# A minibinder against a Bacillales FHA domain protein

The target is an FHA domain-containing protein from Bacillales. Its site combines strands and loops near the N-terminus with a largely hydrophobic helical stretch further along the chain. All structures and binding effects described here are computed, and none has been measured.

Target sequence: MMGLSFLIVKQGVPYQEDTTIPLEKSCVVIGRTTDSAEDTDIAFSSIFVSRKHFAIHEENGQYYIEDLDSKNGTYVNHNRLQPNEKTLLQHTDHISLAHGHVLLTFSTYNLNDTIDIVPFLKAANAMLVTDLSLDPIKQELSVHDECFAFSEKEYKCIELLVQNQRQFVSKDEIKTYVWPERSPSIDEIPDVSSEEVNALIYRIRQKTQQVLAIENIRSKGYILSLKESAANRL

Starting binder, 76 residues: SGINANASKKQQKFMLEQFIKMLERLIRHLEKKIAEAEKAGSKSKEAKEKLARNKRILKEAQGLLAKARRMLKRLN

Predicted structure:
């Protein structure tokens, strides 16, 4: 059976809305981001997502979803799946998990009708355009043809903000990510003041203000986005 | 936007690999359909339009495949 099938992320950190993930592997495992060797194919950051939450199986051109005995369950069209039981997926099925923090749509298109593949080409073109690129070895951010170098702490901060592009990132999240060595214990926020965070953001802004906007949200955190003028450059 | 820079390098590689595989399958399918249509030699308006559409889509898919492969190489 020849078809083009995808998961479309409607909501789920770290992915932007409408992130499109082709399904070309016969068993795709979805779960939570971990520090260890990855045994998941698609990973979300929410702590309410189990390490191995659900799988999508392809068998003879048909797709099935299986909850992998997740803590909070997997839902298809508002119906909770029985753990470890395969359920047929159909075009436009809505998948939700993690108390609604992750919302996905399953889509499939028939190769035998080439008009059906136009949405795939549009999605592929959108996904294959790279506006921002991170290089952790060089501690650099590239925006189109421009490259920006950062100190170690600056790089950790910009890395977190770019990974959460267009999403709110709290000061506590920044403290935890950038200064883990200053945490009094594993479960406590690092001993870093808001002023230290603001100063770090200021230095990043000074380097990147021509291409990035880093907006302060009610003194609670920040949102990074690409400036419109940079997005429209030839 | 492009390949989701918010995702880890591993996740970006996975997504690119899936796009590459899907594009390769699409290209093989289109090449087969175009070859069949040219062998049949139908001159109907419908057959000519379908052939032209498939050739246009093939060219677009080939371009996207080349781009995806370059992006994957930069991540390695």

The binder meets the target through an N-terminal loop and two helices. Each mutant is built on and compared with the reference, meaning the best design so far.

## Helix 2 and the middle of helix 1

We begin with N54→D/E60→F in helix 2. N54 has no steady target contact, and E60 rests against target L121. My read of the prediction is that affinity probably changes little, so the reference stays. D54 hydrogen-bonds to target T114, while F60 touches target L121, N125, A231 and L234. Extra contacts evidently need not bring a benefit.

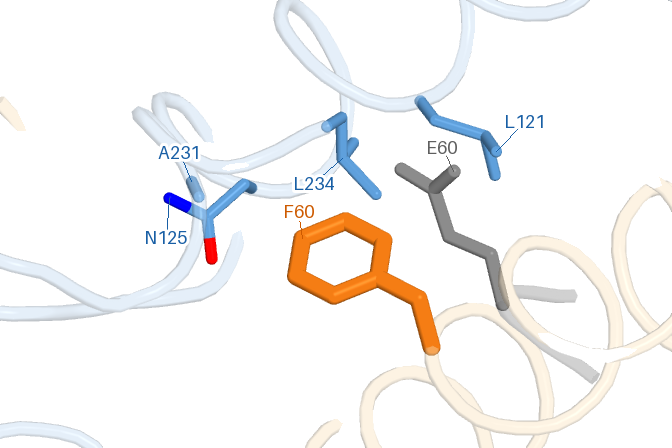
E60→F beside target L121, N125, A231 and L234, with old side chains gray, new ones orange and target residues blue in all close-ups. In every panel, a dashed line is a polar contact in that particular model; the text counts only contacts that most of the models share.

M22→N/L26→P alters helix 1, where M22 lies against target L4, S5, F6, P22, E24 and F120, and L26 against target I117 and F120. The prediction marks this mutant as strongly affinity-lowering, and it is dropped. No reliable bound arrangement emerges. Proline lacks the backbone NH that a helix needs, and asparagine brings a polar amide to a mostly oily patch. Either could be responsible.

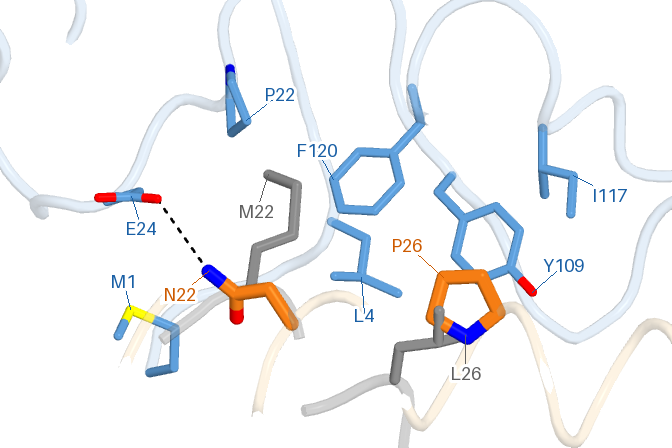
M22→N/L26→P with target L4, P22, E24, I117 and F120.

E60→D shortens the acidic side chain resting on target L121. Under this substitution, predicted affinity holds steady, and the reference is kept. D60 only grazes L121, and binder M22 loses touch with target S5. The L121 contact at position 60 seems to contribute little.

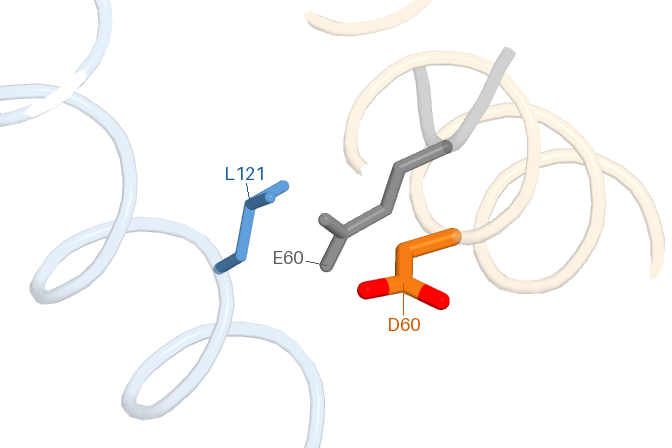
E60→D beside target L121.

R25→M replaces a helix 1 arginine that forms a salt bridge with target E24 and a hydrogen bond to the backbone of target G3. Swapped into the reference, it severely impairs modelled binding and is discarded. M25 touches target L4, but methionine can supply neither polar interaction. The binder shifts, and its Q11 loses hydrogen bonds to target Y15 and A43. The arginine probably helps fix the whole helix in position.

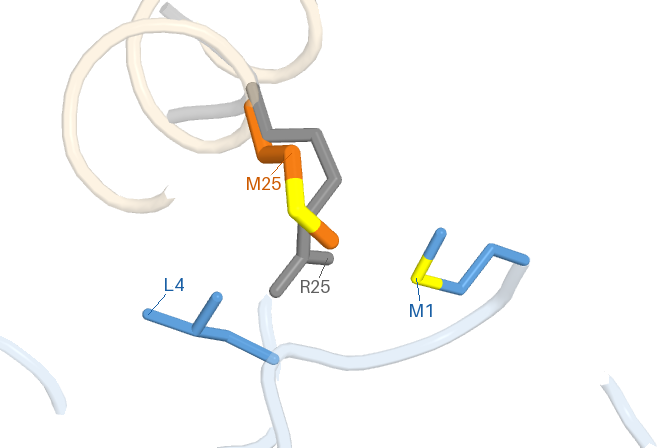
R25→M near target M1 and L4, with the old binder laid onto the new pose.

## Helix 1 along the target's loops and strands

Q11→M changes a glutamine that lies against target I42 and A43 and hydrogen-bonds to target Y15 and the A43 backbone. Introducing it leaves predicted affinity about the same, so the reference stands. The binder shifts, and M11 settles against target D41, I42 and A43 without those hydrogen bonds. They appear to matter much less than the polar contacts of R25.

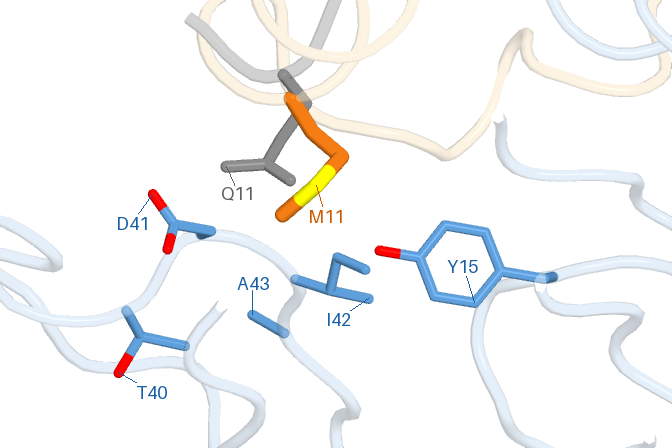
Q11→M among target Y15, D41, I42 and A43.

Q11→R/M22→A changes that same glutamine along with the methionine spanning target L4, S5, F6, P22, E24 and F120. I read the prediction as no real difference, and neither substitution is kept. In a shifted pose, R11 hydrogen-bonds to target T40 and touches A43, while A22 retains target P22, E24 and F120. Methionine's reach seems dispensable, which casts more suspicion on proline in the earlier M22→N/L26→P mutant, though it does not clear asparagine.

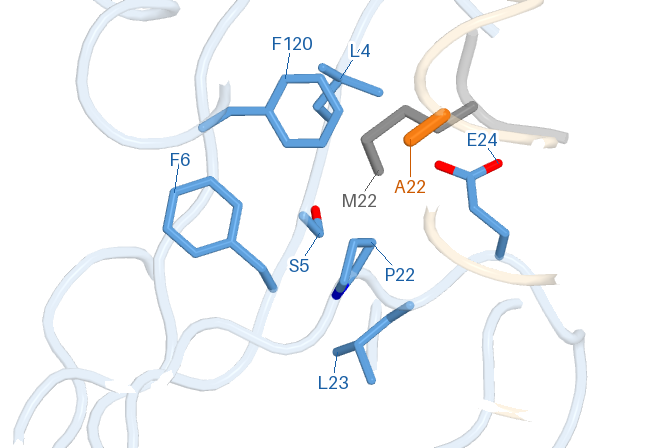
M22→A facing target L4, F6, P22, E24 and F120.

F19→W enlarges an aromatic residue sitting between target P22 on a strand and F120, A124 and M127 on the helical stretch. This mutant is predicted to be affinity-enhancing and becomes the reference. W19 keeps those partners, adds target F6, T20, A123 and L128, and hydrogen-bonds to the T20 backbone. Binder G2 also gains a backbone hydrogen bond with target A126. The larger ring probably fills this hydrophobic pocket better, while its NH offers a donor that phenylalanine lacks.

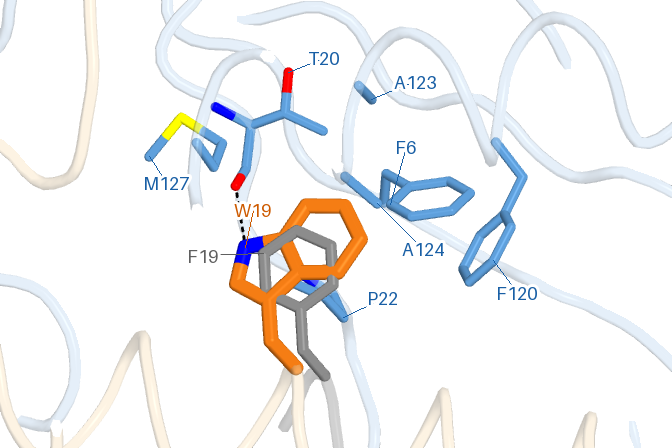
F19→W among target F6, T20, P22, F120, A123, A124 and M127.

K10→Y/A68→I spans both helices: K10 hydrogen-bonds to the backbone of target E38, and A68 touches target L128. With this pair, computed affinity hardly moves, and the reference is unchanged. Y10 leans on E38, while I68 barely reaches L128. As the binder shifts, helix 2 picks up target V118, K122 and V129, but the N-terminal loop loses its backbone bonds to target A126 and M127. Gains and losses may cancel.

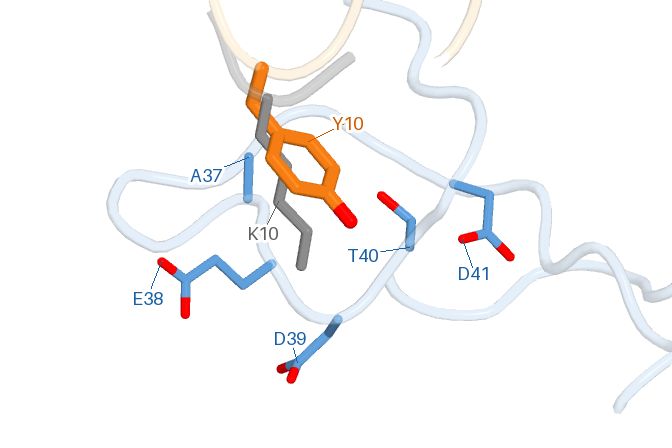
K10→Y beside target E38, T40 and D41.

## Around target I117 and the binder's N-terminal loop

L26→V/I57→W shrinks one hydrophobic residue and enlarges another. In the reference, L26 touches target F120 and I57 touches target I117. Together the substitutions boost predicted binding, and both are carried into the new reference. V26 meets target L4, I117 and F120, W57 covers target D116, I117, V118 and L121, and binder L30 now reaches I117 too. The helices probably close more snugly around this patch, although neither substitution can be credited separately.

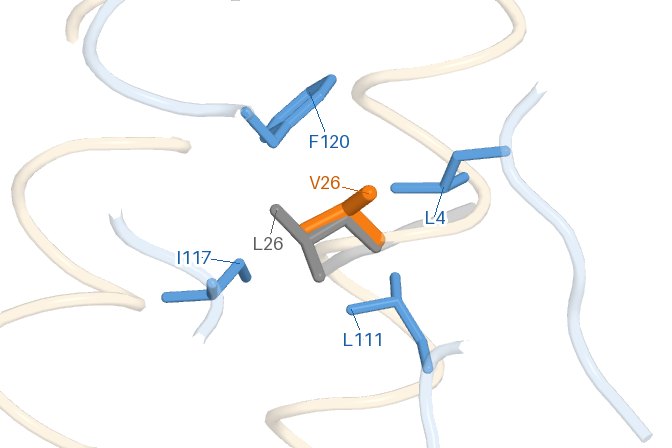
L26→V among target L4, L111, I117 and F120.

I3→P/N4→L alters the binder's loop, where I3 forms a backbone hydrogen bond with target M127 and N4 bonds to the backbone of target P14. Introducing the pair preserves predicted affinity, and the reference stays. Both new side chains rest on M127, but the hydrogen bonds disappear, as do those from binder S1 and G2. The loop seems able to trade polar contacts for hydrophobic ones.

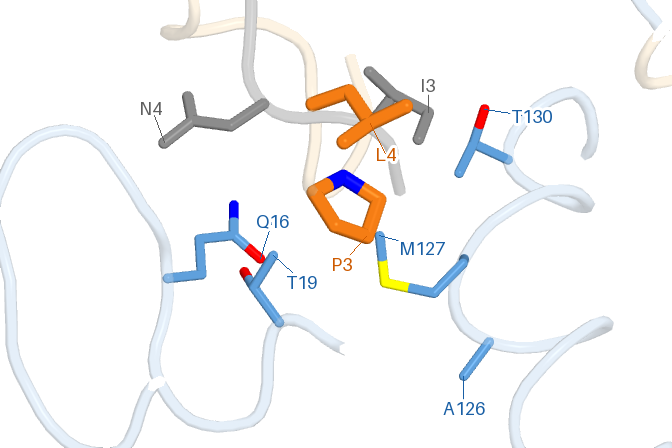
I3→P/N4→L near target Q16, A126 and M127, with the old binder laid onto the new pose.

N6→G removes a loop side chain that only brushes target P14. My reading is that modelled affinity is probably unaffected, so N6 remains. G6 brushes P14 too, suggesting there was little to lose.

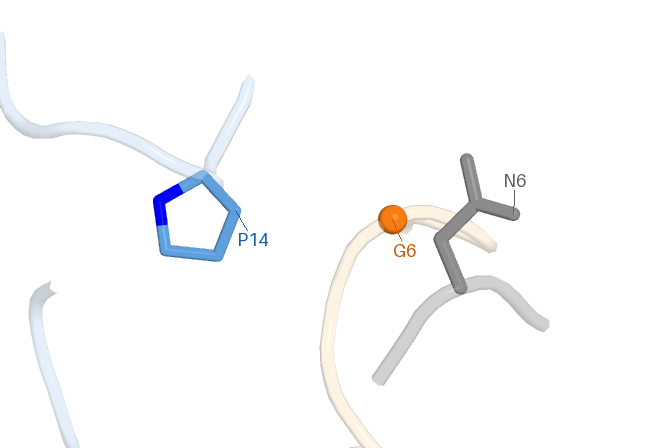
N6→G beside target P14.

## The target-facing sides of both helices

F14→L replaces a helix 1 ring that lies against target V28, D41 and I42. The mutant is predicted to lower affinity and is set aside. L14 scarcely contacts D41 and misses the other partners. Binder Q18 and W19 also lose their hydrogen bonds to the backbone of target K25 and T20, respectively. Leucine is hydrophobic too, so the ring's size and shape are probably what help seat the helix.

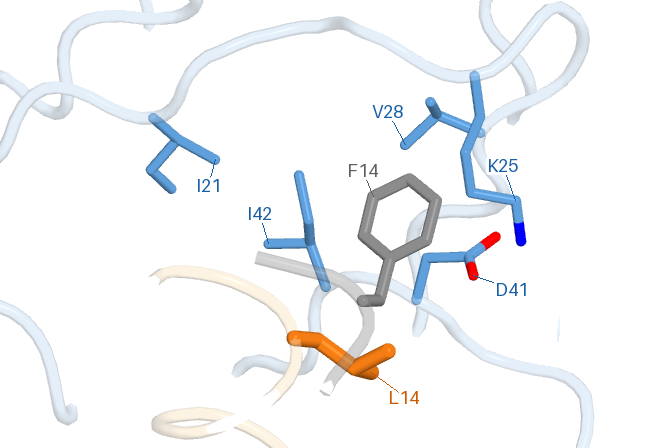
F14→L near target V28, D41 and I42.

Q11→N/M22→A shortens both the glutamine contacting target Y15, I42 and A43 and the methionine contacting target L4, F6, P22, E24 and F120. Under these substitutions, predicted affinity stays level, and the reference holds. N11 bonds to the backbone of target D41, and A22 again keeps target P22, E24 and F120. Both positions look tolerant in this background as well.

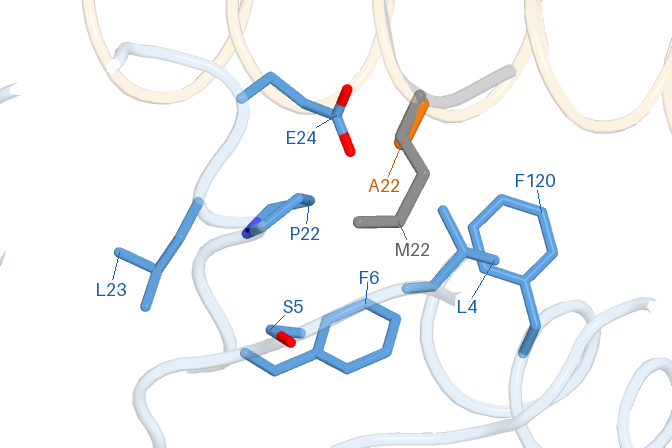
M22→A beside target L4, F6, P22, E24 and F120.

E60→Q/K67→L removes opposite charges from helix 2. Here E60 touches target L121 and hydrogen-bonds to target N125, while K67 rests on target L128. Placed in the reference, the pair does not appreciably alter modelled binding and is not adopted. Q60 keeps L121 but loses the hydrogen bond, and L67 adds target V129 to L128. Neither charge appears essential.

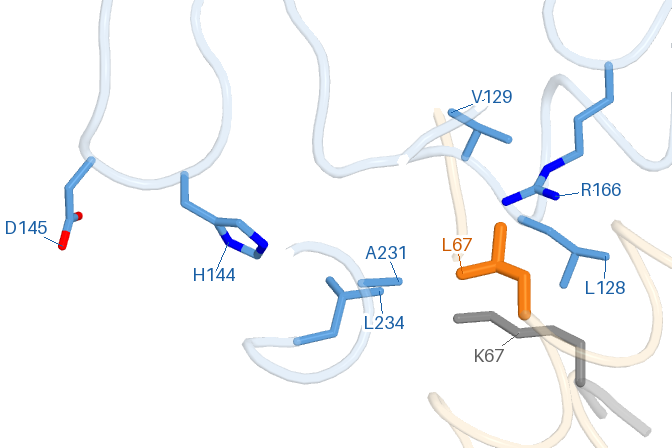
K67→L near target L128 and V129.

W19→V/M71→G shrinks the tryptophan in the pocket between target T20, P22 and the helical stretch, and removes a methionine touching target L128. Introducing both lowers predicted affinity, so the reference is retained. V19 reaches only target P22, A124 and L128, and G71 just grazes target T130. The binder shifts and its loop loses backbone hydrogen bonds. An underfilled pocket would fit the earlier F19→W result, but glycine may also weaken helix 2.

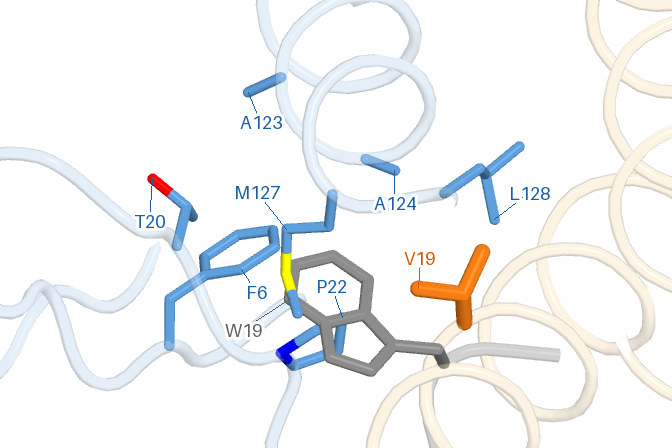
W19→V among target F6, T20, P22, A123, A124, M127 and L128.

## What the target wants from a binder

The best design carries F19→W/L26→V/I57→W. It is predicted to bind better than the starting design, and its interface is modelled with confidence.

Final binder: SGINANASKKQQKFMLEQWIKMLERVIRHLEKKIAEAEKAGSKSKEAKEKLARNKRWLKEAQGLLAKARRMLKRLN

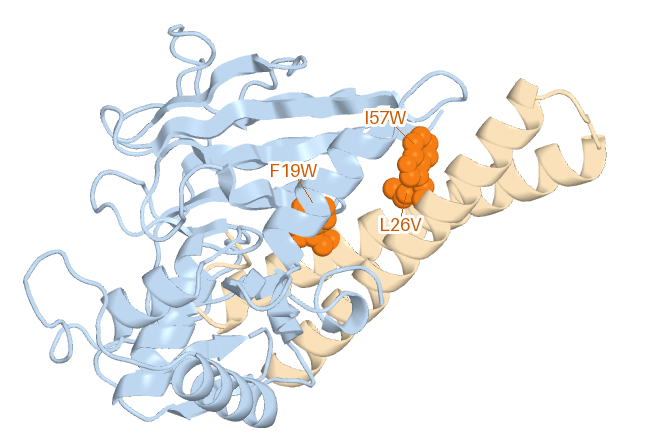
The whole final complex, with the target pale blue, the binder pale orange and side chains that differ from the start as orange spheres.

The predictions favor a binder anchored by positions 14, 19 and 25 of helix 1. Position 19 suits tryptophan, which fills the pocket around target P22, F120 and A124 and bonds to the T20 backbone. Position 14 prefers phenylalanine to leucine against target V28, D41 and I42. Position 25 favors arginine, pairing with target E24 and the G3 backbone. Around target I117, the favored combination is a compact valine at binder position 26 with a broad tryptophan at 57.

Binder positions 11 and 60 accept varied side chains, position 22 tolerates alanine, and the loop substitutions tried make little predicted difference. The predictions argue against shrinking the aromatic anchors, replacing R25 with a nonpolar residue, or putting asparagine at 22 together with proline at 26 in the middle of helix 1.